# Mutating a nanobody against an MXAN-0049 immunity protein

The target is the Immunity MXAN-0049 protein domain-containing protein from Cystobacterineae.

Target sequence: MGFWMIGDRNDGAVLDAYPLNGPEGWRYLESHRLASEFPTGVAMKFSPSFPEQRKVYDFVTNTLNIRVVSKHVRRIVLELAPDDVEFLPVTLMDHQGGVASREHFIMNVLARRDVIDLERADVRMGAILKTEIDRVRNLVLKGDLEPGGPKVFRPLHLRVGTMIDETIHAAFSGAGLTGCKFFPANGWNGKRN

Starting nanobody, numbered sequentially: QVQLQESGGGLVQAGGSLRLSCAASGIISSLSDMAWYRQTPGKQRERIAIITTLDLILYVDSVKGRFTISRDDAKNTMYLQMNSLIPEDTAVYYCNLLQFLPHAMLEFWGRGTQVTVSS

Computed backbone of the complex, before any changes:
């Protein structure tokens, strides 16, 4: 059974501020449901630091440790893994304050899965958050993973990462989604580019 | 409480190089983003490079290909290697740290270091 890391670094628009009027940024990293408290009309503006980067891809580059995705990503995930995630609608605003997209979402990954073999992986654990990995040199997955678990999830010990299973990976690849790369999680060296 | 101190600034001729360091004191969360900002008089502080948790690295266009951000987590130190400097790079450079803690985000700034590029 194979898992992949999602890489969302690209040459398109960059988001570098959490939504105004939305939850505080740390809440997007804790796998809590946010939909009931997420207001309507939430906007995210293209970073003024990247004025030449305006393309809107299916995965949007950001410095916020979140996934911002298109309706095409949402459709696939809701079809195959509806319980693993929730999608928080956002309007993307360009550098001039015009609407760049009304069809993008924060993909809030709710599922957690214990897939990392910490004994065999070449990783460094955090000094404060001692159960979280703070550097990956060579990730190793457990050999005895059960089938039928979450398909889109935050790995235990690596909550800023998003992993997908073979089913999701095949669907994303087959759809020709833009703005993304997928890295085999087993053997991953910690780079998203 | 984390304290950040920049070093390595100074005067350099155009075409030259400098390496800035940002040393962090105190305990740093493993979930942290580090960035370099710069500011010229009369303008707002601009983030020019960032390295996030799990090493997503981004540069603004004006420095891409000339500047390199890196970090040494064992030393709690971030670096900015600045090559092919031009007079427009003259600014005060600031180190920034954003820590993600359970139920909190904490932001810290250094005091800044002056970089002056003469023609």

All structures and effects on binding here are computed predictions, not measurements.

## Leu101 to Trp

The binder's Leu101, in CDR3, only grazes target Trp26, Glu30 and Arg159. Tryptophan here is predicted to impair binding. It reaches target Ile128, but binder His103 loses its backbone hydrogen bond to Glu30, suggesting that the bulky ring disturbs the loop.

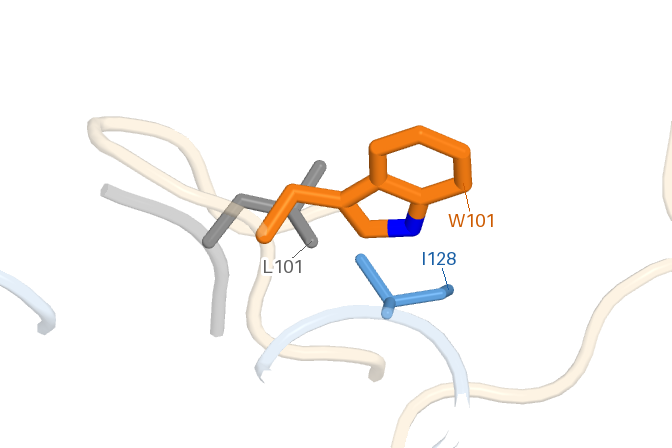
Leu101 to Trp beside Ile128, with the old side chain gray, the new one orange and target residues blue. These views use one predicted model apiece and draw its polar contacts as dashes; the discussion ignores those that don't recur across predictions.

## Leu31 to Tyr

In CDR1, Leu31 rests against target Leu129, Arg159 and Val160. The tyrosine mutant is predicted to bind worse. The new side chain cannot be placed reliably, so contacts offer no explanation.

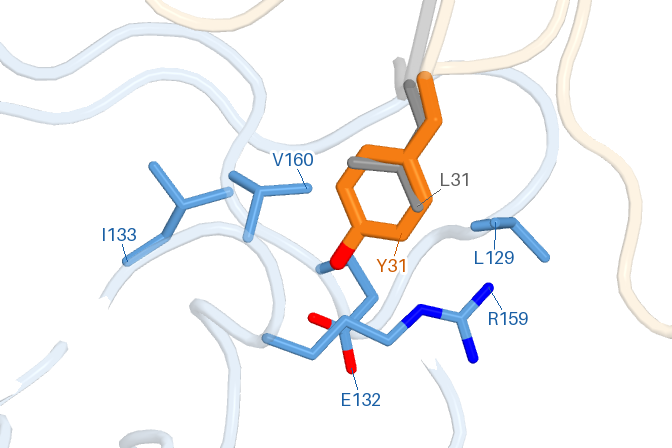
Leu31 to Tyr, with target Leu129, Arg159 and Val160.

## His103 to Asp

His103 in CDR3 lies against target Trp26 and hydrogen-bonds to Glu30. With aspartate, predicted binding is reduced. Only a faint contact with Trp26 remains at this position, and the new negative charge may repel Glu30.

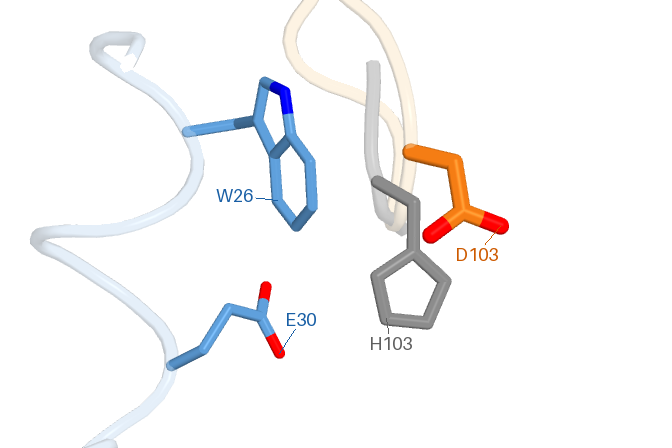
His103 to Asp, with target Trp26 and Glu30.

## Asp33 to Asn

Asp33 in CDR1 hydrogen-bonds to target Asn65. Asparagine is predicted to boost binding greatly, and this mutant becomes the baseline. Asn33 bonds instead to the backbone of target Thr63. The amide is about the same size as the carboxylate, but is neutral and can donate a hydrogen bond, which probably suits this target loop better.

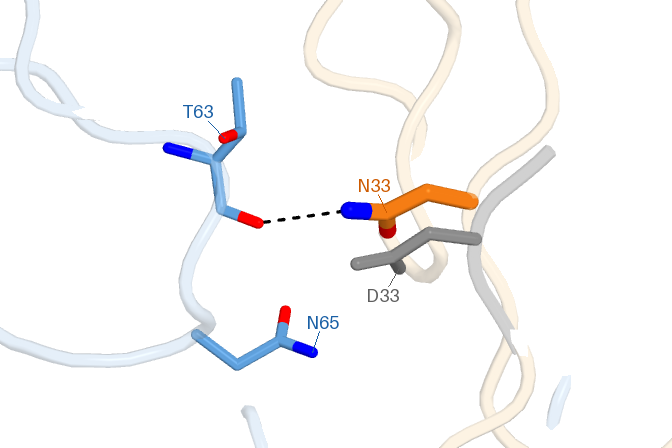
Asp33 to Asn, with target Thr63 and Asn65.

## Leu54 to Phe

Leu54 in CDR2 sits among target Leu158, Val160, Trp188 and Arg192. Phenylalanine is predicted to improve binding and is carried forward. It keeps those partners and adds a backbone-to-backbone hydrogen bond with Arg192. The ring likely fills this largely hydrophobic pocket more completely.

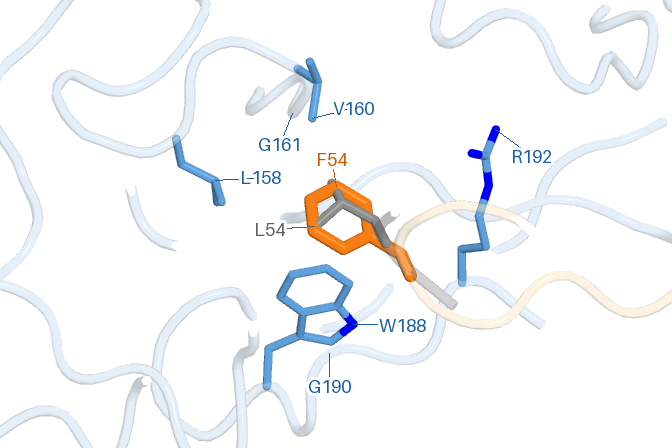
Leu54 to Phe, with target Leu158, Val160, Trp188 and Arg192.

## Leu31 to Ile, Leu56 to Tyr and Phe100 to Tyr

In the baseline, Leu31 touches target Asp134 and Val160, and Leu56 in CDR2 touches target Asp8, Arg192 and Asn193. Phe100 in CDR3 meets target Leu29, Asn65 and Arg159. Together, the mutations are predicted to be harmful.

Ile31 shifts toward target Leu129 and Arg159, Tyr56 moves to target Arg9, and Tyr100 hydrogen-bonds to target Glu30. Binder Phe54 loses its backbone bond, which may matter, though no single mutation can be blamed.

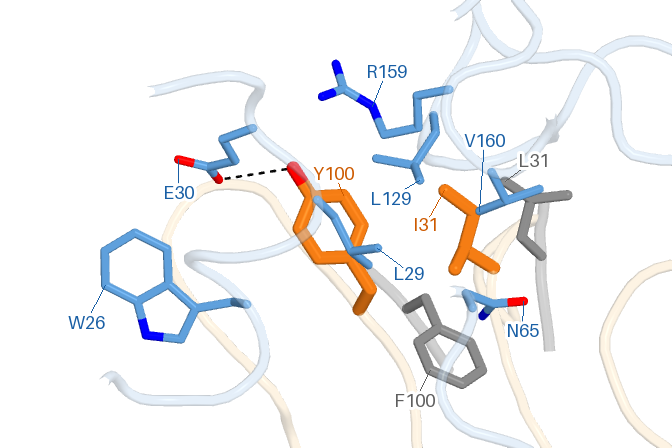
Phe100 to Tyr and Leu31 to Ile, with target Trp26, Glu30, Leu129 and Arg159.

## Tyr59 to Trp

Tyr59 in CDR2 just brushes target Phe50. Predicted binding is essentially unchanged with tryptophan, so the baseline keeps tyrosine. The larger ring only skims target Phe50 and Gln53, suggesting a peripheral position.

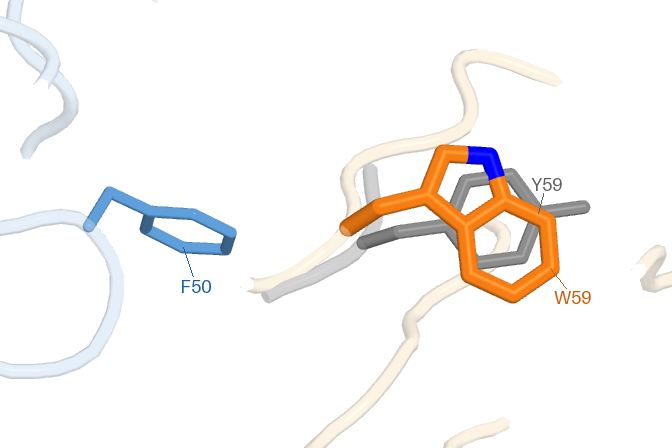
Tyr59 to Trp beside target Phe50.

## Asn33 to Leu, Leu58 to Arg and Pro102 to Met

Asn33 bonds to target Thr63, Leu58 in CDR2 contacts target Asn10, Val14 and Phe50, and Pro102 in CDR3 leans on target Leu129. This combination is predicted to diminish binding.

Arg58 gains hydrogen bonds, including to target Gln53 and Thr61, but Leu33's side chain cannot bond to Thr63, and Met102 leaves Leu129. The losses may outweigh the gains, though their separate effects are unknown.

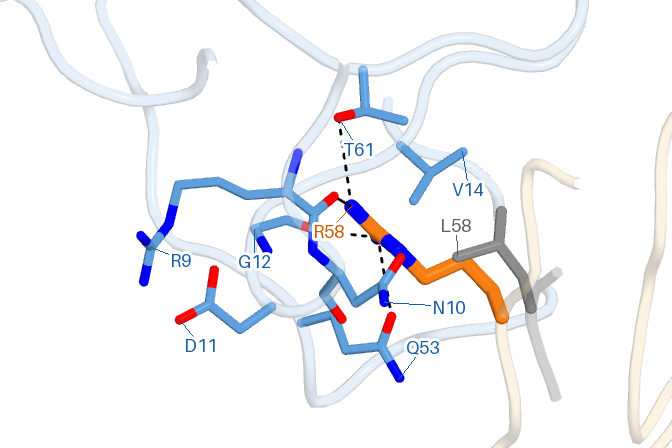
Leu58 to Arg, with target Arg9, Asn10, Gln53 and Thr61.

## Thr53 to Val

Thr53 in CDR2 touches and hydrogen-bonds to target Asn65. Valine is predicted to be harmless, but is not adopted. Its similar shape preserves the contact without the hydroxyl, so that hydrogen bond seems dispensable.

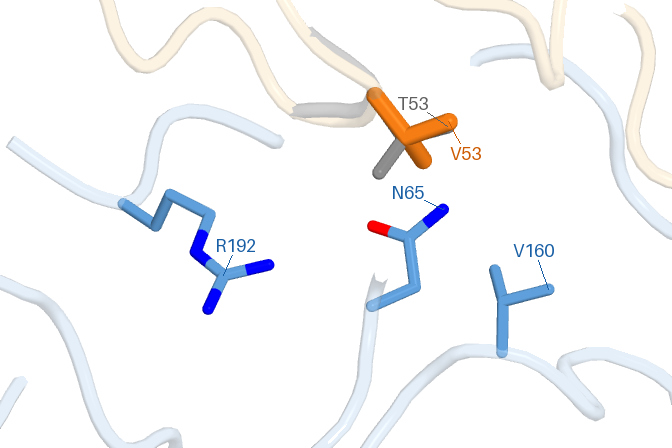
Thr53 to Val, with target Asn65, Val160 and Arg192.

## Leu56 to Val

Leu56 nestles against target Asp8, Arg192 and Asn193. With valine, the nanobody is predicted to bind worse. The shorter side chain keeps Asp8 and Arg192 but loses Asn193, suggesting that reach matters here.

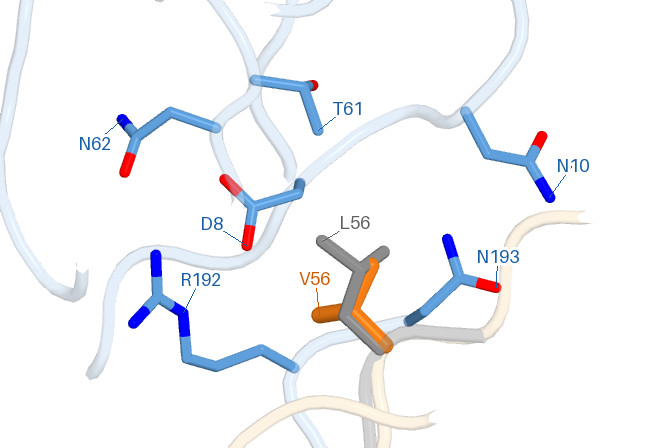
Leu56 to Val, with target Asp8, Arg192 and Asn193.

## Phe54 to Ile

Phe54 occupies the pocket formed by target Leu158, Val160, Trp188 and Arg192. Isoleucine is predicted to impair binding. It retains the hydrophobic partners and a hydrogen bond to Arg192, but no longer fits snugly against that residue. Like leucine, it probably fills the space less well than phenylalanine.

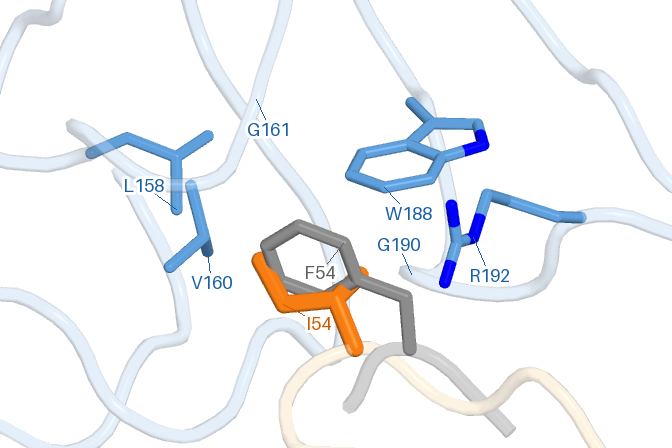
Phe54 to Ile, with target Leu158, Val160, Trp188 and Arg192.

## Asn33 to Glu

Asn33 hydrogen-bonds to the target backbone at Thr63. Predicted binding is sharply reduced with glutamate. Glu33 hardly contacts Thr63, and binder Phe54 loses its backbone bond. Both acidic residues fare far worse than asparagine, which suggests that negative charge is unwelcome here.

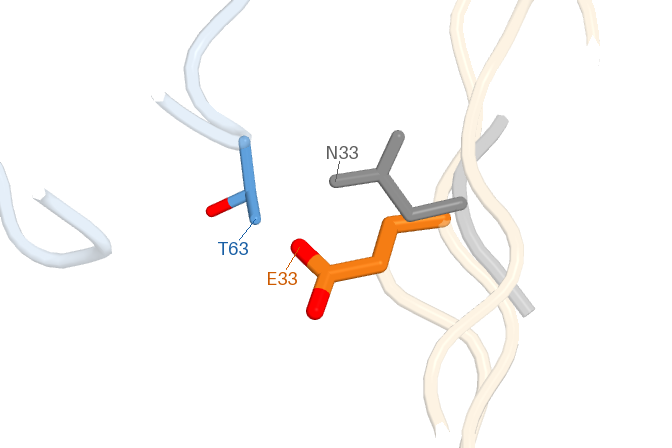
Asn33 to Glu beside target Thr63.

## Ile27 to Arg

Ile27 in CDR1 lies on target Ile128. Arginine leaves predicted binding about the same, and the baseline stands. It keeps that contact and bonds to the backbone of target Ala127, but the like charge of nearby target Lys130 may cancel the gain.

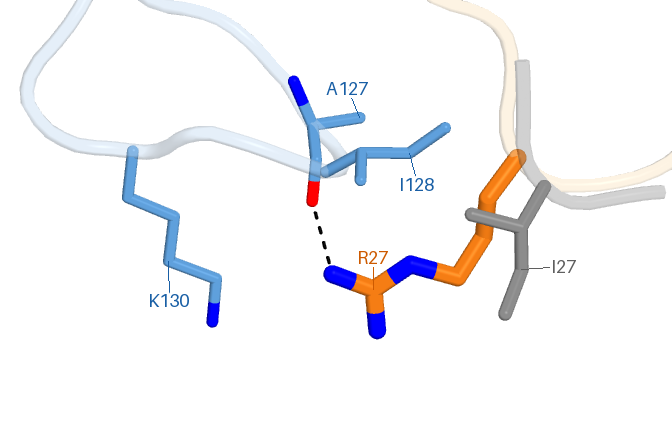
Ile27 to Arg, with target Ala127, Ile128 and Lys130.

## Leu56 to Asp

Leu56 has polar neighbors in target Asp8, Arg192 and Asn193. Aspartate is predicted to be harmful. It trades these contacts for a salt bridge with target Arg9, while binder Phe54 loses its hold on Arg192. The ion pair apparently cannot make up for the lost packing.

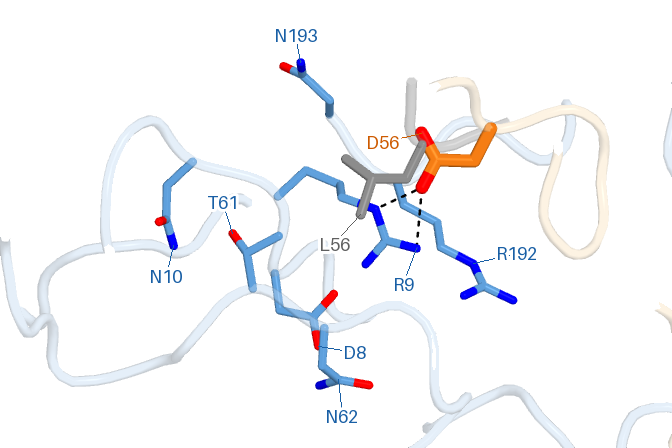
Leu56 to Asp, with target Asp8, Arg9, Arg192 and Asn193.

## Ser30 to Gly, Ile57 to Pro and His103 to Gly

Ser30 in CDR1 touches target Asp134, Ile57 in CDR2 grazes target Asn10, and His103 engages target Trp26 and Glu30. This mutant is predicted to bind better and becomes the baseline.

Gly30 and Pro57 make backbone hydrogen bonds to Asp134 and Asn10 respectively. Gly103 gives up the bonds to Glu30, while binder Leu31 and Phe100 settle against Trp26. Glycine frees a backbone and proline restricts it, so the loops may seat better, but the credit cannot be divided among the mutations.

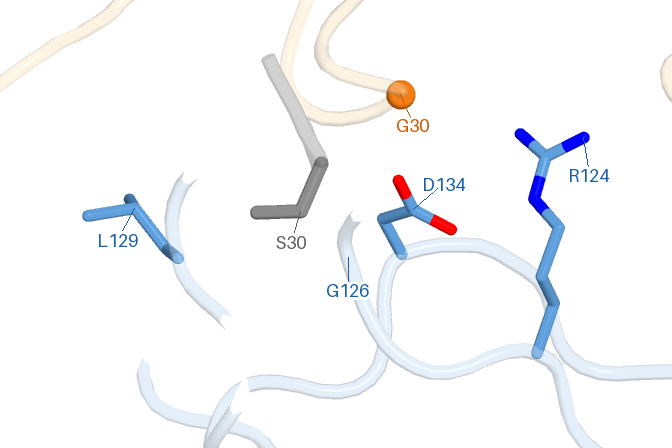
Ser30 to Gly, with target Arg124, Leu129 and Asp134.

## Thr52 to Asp, Phe54 to Trp and Leu56 to Gln

Within CDR2, Thr52 touches target Thr63, Phe54 fills its pocket beside target Arg192, and Leu56 contacts target Asp8 and Asn193. Changing all three is predicted to diminish binding severely.

Asp52 forms a salt bridge with target Arg9, Trp54 bonds to target Asn65, and Gln56 bonds to Arg9 and Asn193. However, Trp54 loses target Leu158, and the backbone bonds at binder positions 53, 54 and 57 disappear. The loop probably sits less well, though which mutation is responsible is unclear.

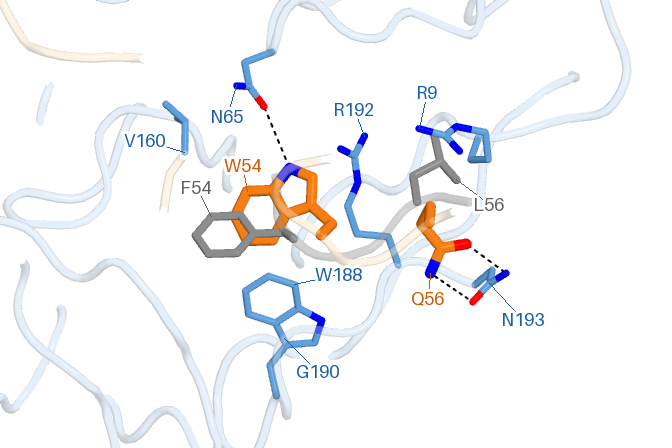
Phe54 to Trp and Leu56 to Gln, with target Arg9, Asn65, Trp188 and Asn193.

## What this target wants from a binder

The best design combines Ser30 to Gly, Asp33 to Asn, Leu54 to Phe, Ile57 to Pro and His103 to Gly. It has a confidently modelled interface and is predicted to bind far better than the starting nanobody.

Final sequence: QVQLQESGGGLVQAGGSLRLSCAASGIISGLSNMAWYRQTPGKQRERIAIITTFDLPLYVDSVKGRFTISRDDAKNTMYLQMNSLIPEDTAVYYCNLLQFLPGAMLEFWGRGTQVTVSS

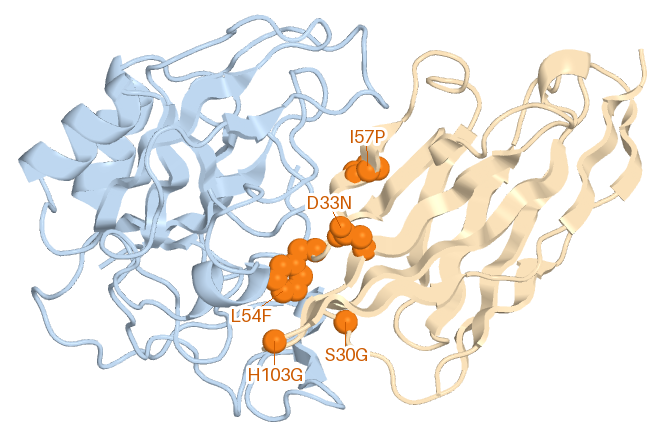
The final complex, with the target pale blue, the binder pale orange and mutated side chains as orange spheres.

The predictions favor a neutral amide at binder position 33, bonding to the backbone of target Thr63, and phenylalanine at 54, against target Leu158, Val160, Trp188 and Arg192. Leucine is preferred at 56 despite its polar surroundings. Binder Leu31 and Leu58 supply further packing, and Gly30, Pro57 and Gly103 are favored as a set. Positions 27, 53 and 59 tolerate the substitutions tried.

The predictions argue against acidic residues at binder positions 33, 56 and 103, smaller side chains at 54 and 56, and bulky aromatics at 31 and 101. They also disfavor gaining side-chain hydrogen bonds or salt bridges at the cost of CDR2's packing and backbone bonds.